The target is Putative Peroxiredoxin 1 from Oxymonadida: MALIPQTPAPPVISKAVINGTIKDFDMQAIIKKGNYFVLVFYPADFTFVCPTELRAFSEKAEDFRKLNCELAMCSTDSEHVHWKWISTPKEQGGLGPMNIPVVADRSQKICRSYGILPDDGYALRATFIIDTKNIIRHVSVNDGSVGRSVEEVLRLVEAFQYCDKHGEVCPAGWKKGKKTMKPTQDGLKEFVTEDPK

The starting binder is a nanobody: QVQLQESGGGLVQAGGSLRLSCTYSGQGVRILALGWFRQAPGKERETVATITVKTGFTQYADAVKGRFTISRDNAKDTVYLEMNSLKPEDTAVYYCASGSRSEDDDYSINWGQGTQVTVSS

The site centres on target F46, T47, F48 and V49, with binder A33, F37, T50, A97 and I109 gathered around F48. On one flank, CDR3 meets target D77, V81 and K84. On the other, CDR2 lies against target D120, R125, G144 and S145, while CDR1 reaches target Y122. Numbering runs sequentially along each chain and follows no antibody scheme. Every structure and effect on binding described here is computed, not measured.

With L34->E + T52->Y + D106->Y, predicted binding is essentially unchanged. Y52 extends the threonine's contact with target V49 to P43 and T47, but Y106 gives up a salt bridge to target K84, and E34 stays marginal. Gains and losses may cancel, and the starting design remains the running best.

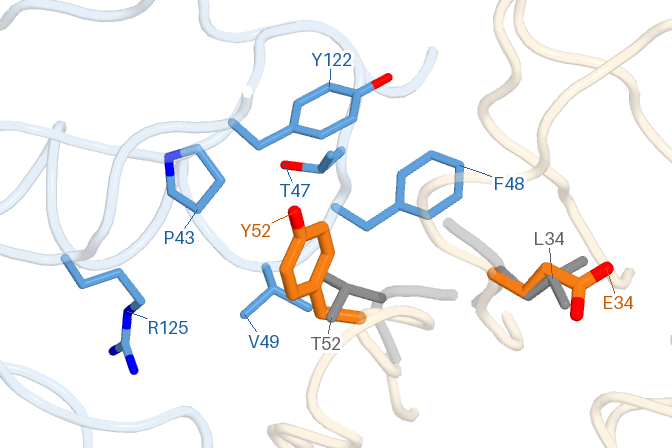
T52->Y and L34->E near target P43, T47, F48 and V49, with old side chains gray, new ones orange and target residues blue. Throughout, dashed lines are the polar contacts of just the one model drawn; the description keeps to bonds found in a majority of the models.

L32->Y + F57->V + Y107->H greatly reduces predicted binding and leaves no reliable model of the complex. F57 had covered target V49, R125 and G144 through V146, while Y107 lay against target F46 and V81 and hydrogen-bonded to D77. Shrinking either could be costly, but the mutations cannot be separated.

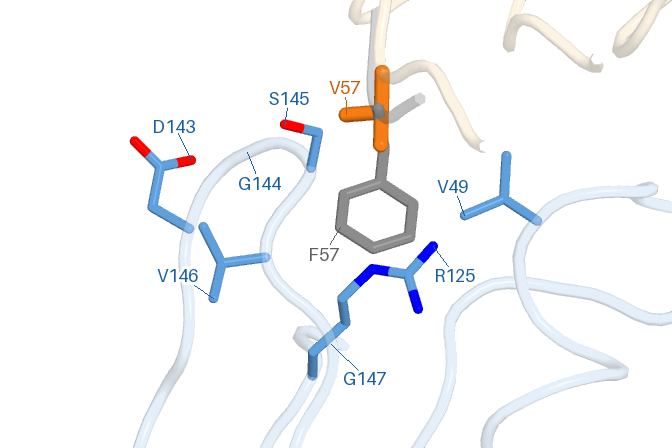
F57->V beside target V49, R125, G144 and S145.

R101->Y alone sharply reduces predicted binding, and the nanobody no longer docks convincingly. The arginine only grazed target Y122, so its contacts do not explain the loss.

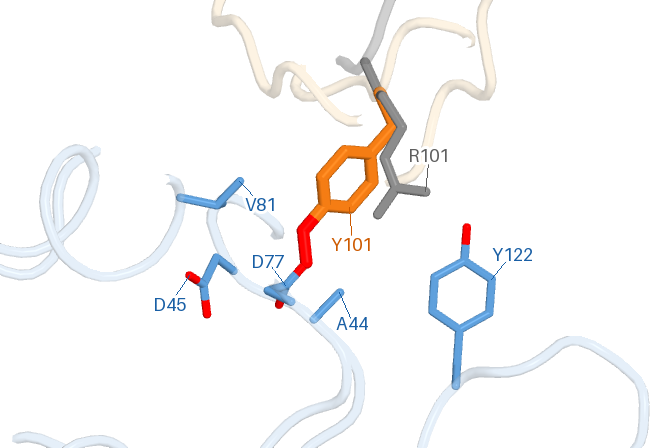
R101->Y near target D45, D77 and Y122.

With T52->E, predicted binding is improved. The threonine rested against target V49, whereas the glutamate forms a salt bridge with target R125. As this is the only mutation, the charge pairing is the likely reason. The mutant becomes the running best.

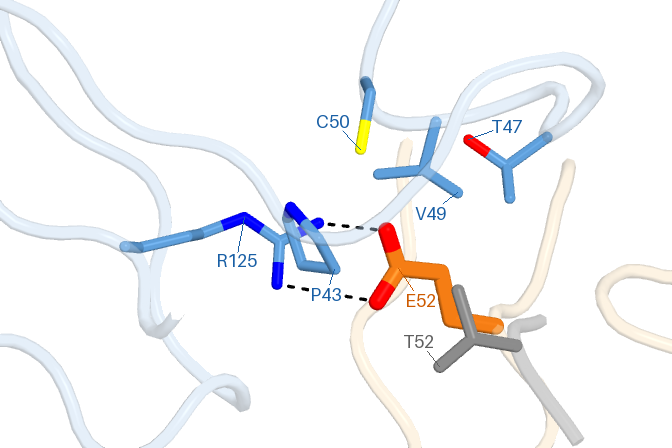
T52->E beside target V49 and R125.

Predicted binding is much reduced by T55->I + F57->R + R101->L, which yields no trustworthy pose. In the running best, T55 touches target G144, F57 lies against target R125, and R101 hydrogen-bonds to target Y122. Leucine cannot make that bond, and an arginine at 57 may repel target R125.

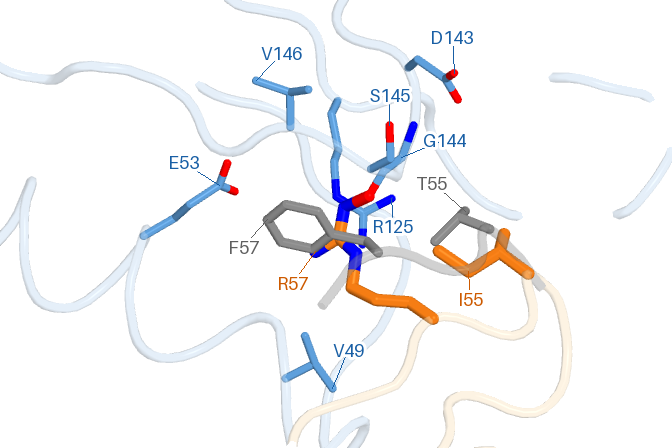
F57->R and T55->I near target R125, G144 and S145.

S100->N + Y107->F + I109->T strongly reduces predicted binding, with no dependable complex to inspect. S100 had no stable contact, but F107 lacks the hydroxyl available to target D77, and T109 puts a smaller, polar group where isoleucine met target F46, F48 and G93. Either loss could contribute.

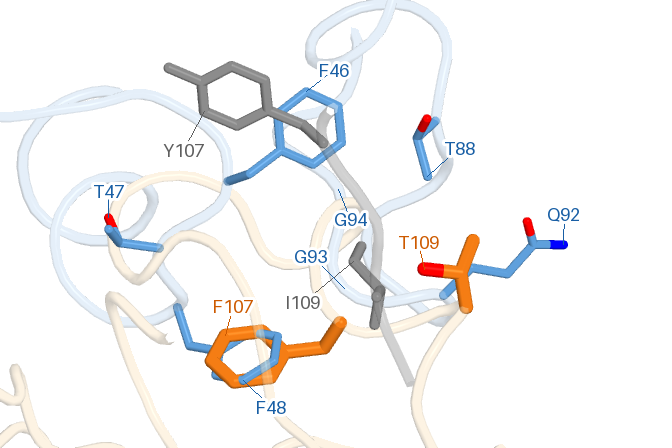
Y107->F and I109->T, laid onto the earlier design's pose, near target F46, F48 and G93.

For K54->R + Y107->H + S108->D, predicted binding is greatly improved. R54 keeps the lysine's salt bridge to target D120 and adds packing against Y122. D108 pairs with target K84, where serine had no steady partner. H107 loses the bond to target D77 but retains the packing on F46 and V81 and the backbone hydrogen bond to K84. The new contacts plausibly drive the gain, though none is isolated, and histidine is evidently tolerated at 107 in this setting. All three mutations are carried forward.

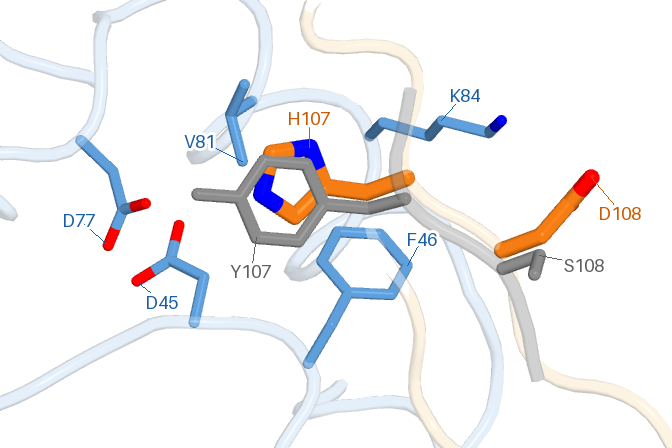
Y107->H and S108->D beside target F46, D77, V81 and K84.

A33->G + G35->A + A97->I improves predicted binding. The mutations reshape the pocket for target F48: G33 withdraws from it, A35 brings a methyl group against the ring, and I97 keeps contact through a larger side chain. Binder F37 shifts from target F48 to G93. A snugger overall fit is a reasonable inference, and all three join the running best.

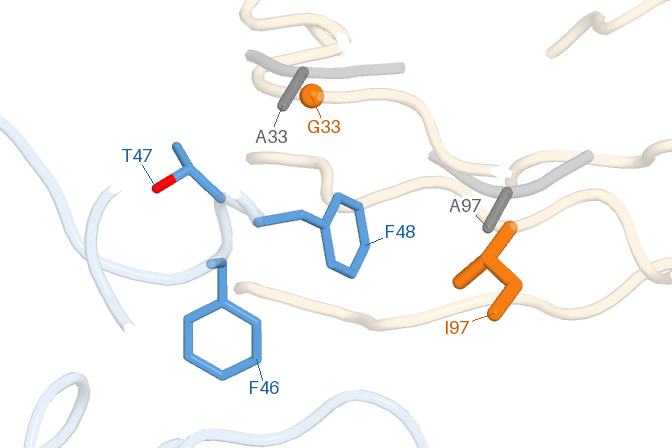
A33->G and A97->I around target F46, T47 and F48.

In the L32->D + E52->Q + H107->Y mutant, predicted binding is greatly reduced. Q52 touches target T47 and V49 but lacks the charge to pair with R125. D32 stays peripheral, and Y107 makes the same contacts as histidine. Binder R101 gains a salt bridge to target D77, but binder D105 and D108 lose theirs to target R106 and K84, so weaker charge pairing is a likely cause.

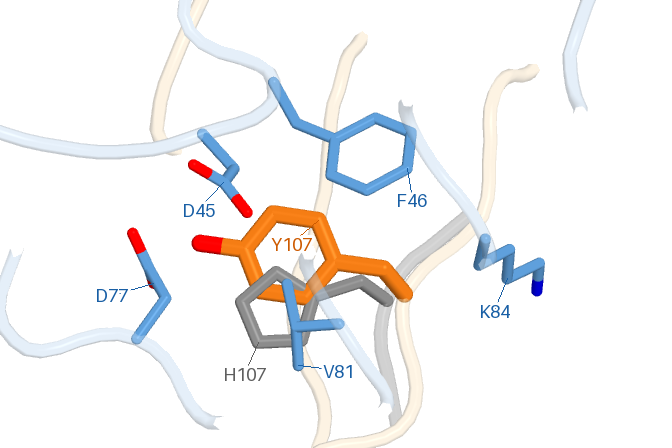
H107->Y beside target F46, V81 and K84.

Predicted binding is reduced with L32->V + R54->Y + F57->K. V32 gains packing on target F46, and Y54 lies against target P43 and Y122, but the salt bridge to D120 is gone. K57 also brings a positive charge close to target R125. The electrostatic costs seem to outweigh the added packing.

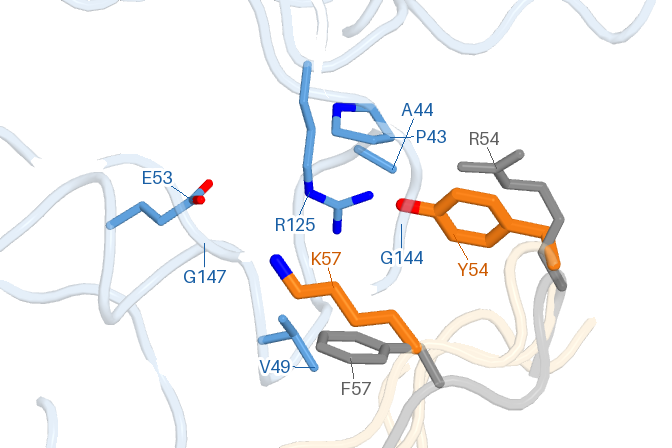
F57->K and R54->Y near target P43, V49 and R125.

E52->A + I97->F + G99->N severely reduces predicted binding, and no pose can be trusted. Alanine cannot bridge to target R125, while the other mutations add bulk near target F48 and may crowd it.

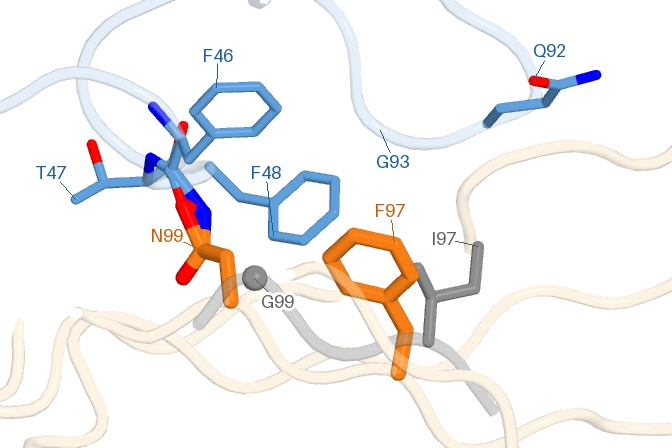
G99->N and I97->F near target F46, F48 and G93.

I97->F by itself also leaves predicted binding much reduced. The phenylalanine meets target G93 instead of F48, and binder W111 loses its hydrogen bond to the backbone of target Q92. The ring is probably too large for the space that isoleucine fills.

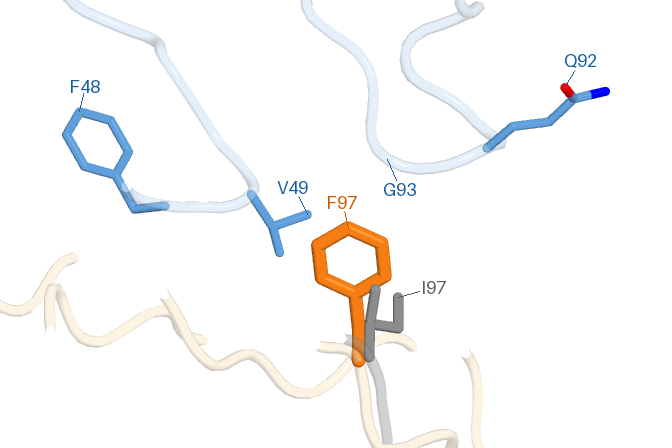
I97->F near target F48, Q92 and G93.

With R54->Y + F57->W + G99->E, predicted binding is sharply reduced and the nanobody's placement becomes uncertain. Y54 cannot form the salt bridge to target D120, and W57 needs more room over target V49 and S145. E99 puts a charge where glycine skimmed target F46 and F48, presumably a poor environment for it.

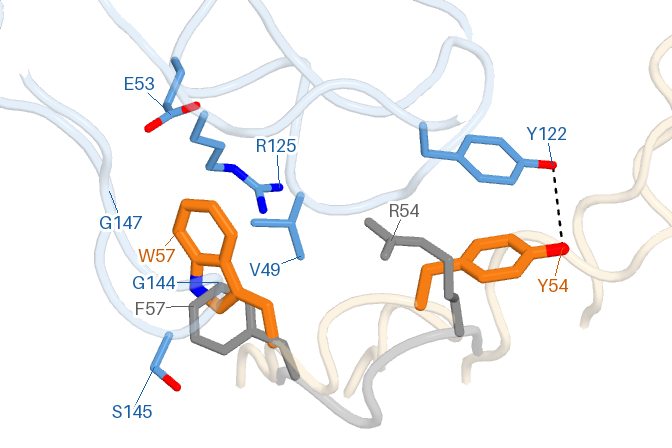
F57->W and R54->Y near target V49, Y122, R125 and S145.

D106->E leaves predicted binding about the same. The longer side chain loses the salt bridge to target K84, which suggests that this pair is dispensable, perhaps because binder D108 also engages that lysine. The running best keeps D106.

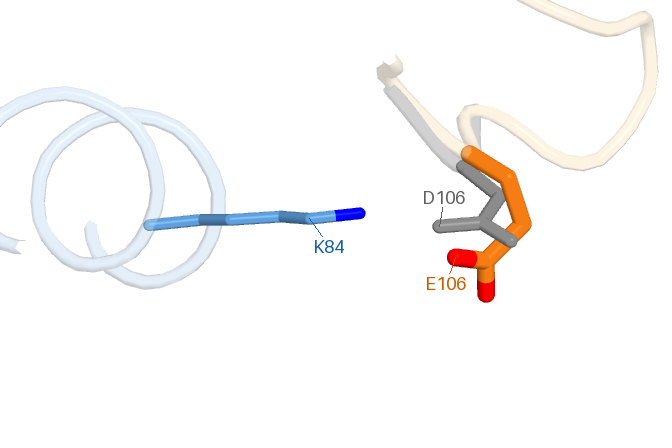
D106->E near target K84.

For I97->A + D105->G + H107->K, predicted binding is effectively unchanged. A97 loses most of the contact with target F48, and G105 drops the salt bridge to target R106. K107 may compensate: it preserves the histidine's contacts while adding a salt bridge to target D77 and a hydrogen bond to the backbone of target D45. None of these mutations is kept.

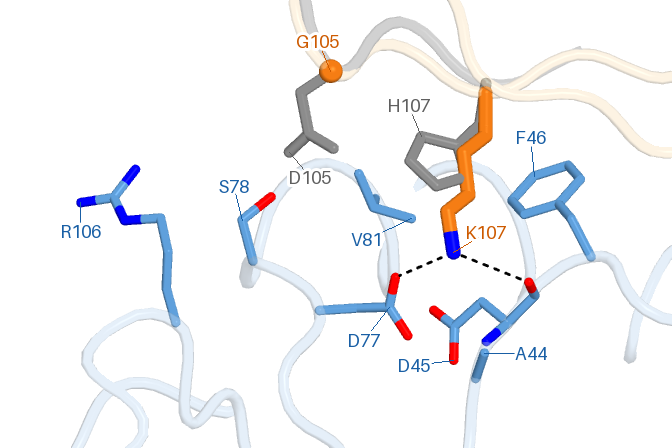
H107->K and D105->G near target D45, D77, V81 and R106.

R54->K + F57->V + S100->G greatly reduces predicted binding. K54 still pairs with target D120 but leaves Y122, V57 still meets target V49 and S145, and G100 remains marginal. Binder W111 loses its bond to target Q92. These modest changes do not fully explain so large a drop.

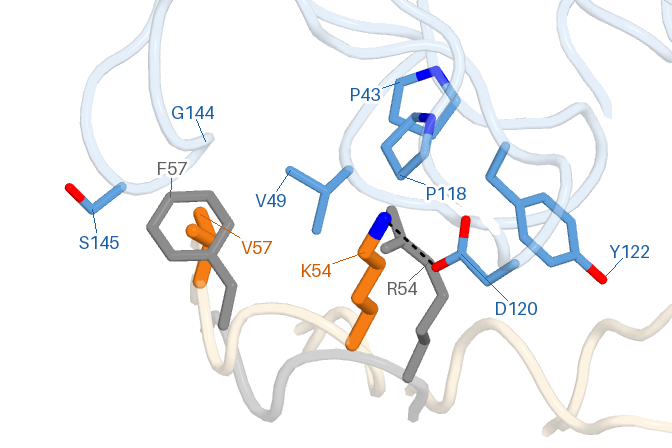
F57->V and R54->K near target V49, D120, Y122 and S145.

Predicted binding is strongly reduced by R54->L + I97->L + G99->M. L54 keeps contact with target Y122 but forfeits the D120 salt bridge, and L97 still meets target F48. M99 spreads across target F46, T47, F48 and G93, yet binder F37, Q59 and W111 all lose contacts, as though the methionine wedges the surfaces apart.

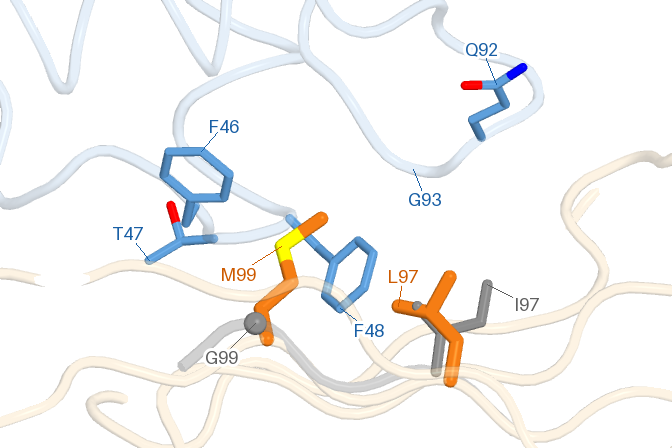
G99->M and I97->L near target F46, F48 and G93.

The best design overall carries A33->G + G35->A + T52->E + K54->R + A97->I + Y107->H + S108->D. Its interface is modelled with confidence, and its predicted binding is greatly improved over the start.

Its sequence is: QVQLQESGGGLVQAGGSLRLSCTYSGQGVRILGLAWFRQAPGKERETVATIEVRTGFTQYADAVKGRFTISRDNAKDTVYLEMNSLKPEDTAVYYCISGSRSEDDDHDINWGQGTQVTVSS

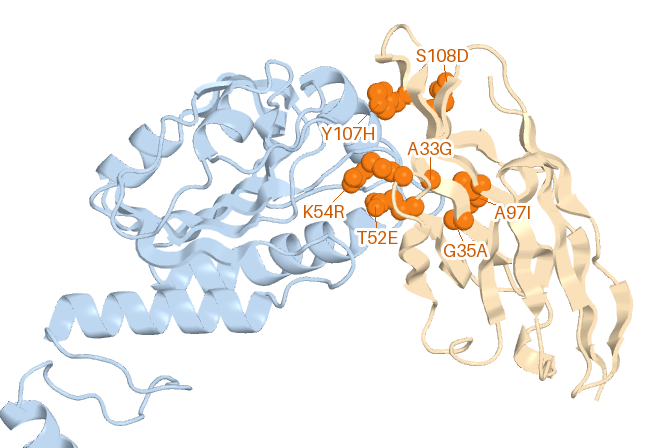
The whole final complex, with the target pale blue, the binder pale orange and side chains that differ from the start as orange spheres.

The predictions favor a closely fitted, mostly nonpolar centre. Binder A35, T50 and I97 surround target F48, H107 and I109 cover target F46, and F57 and Q59 lie against target V49, with binder W111 holding target Q92. Binder position 97 suits isoleucine or, in some settings, alanine, but not phenylalanine. Position 107 is more permissive, since tyrosine, histidine and lysine can all pack against target F46 and V81.

Around that centre, the predictions favor complementary charges: binder E52 for target R125, binder R54 for target D120 and neighbouring Y122, and binder D108 for target K84. Of these, only E52 is shown to help on its own. They argue against tyrosine in place of binder R101 and, less directly, against replacing F57, especially with a positive residue near target R125, or adding bulk at G99. Every mutant altered at 57 or 99 has reduced predicted binding, though each carries other mutations too.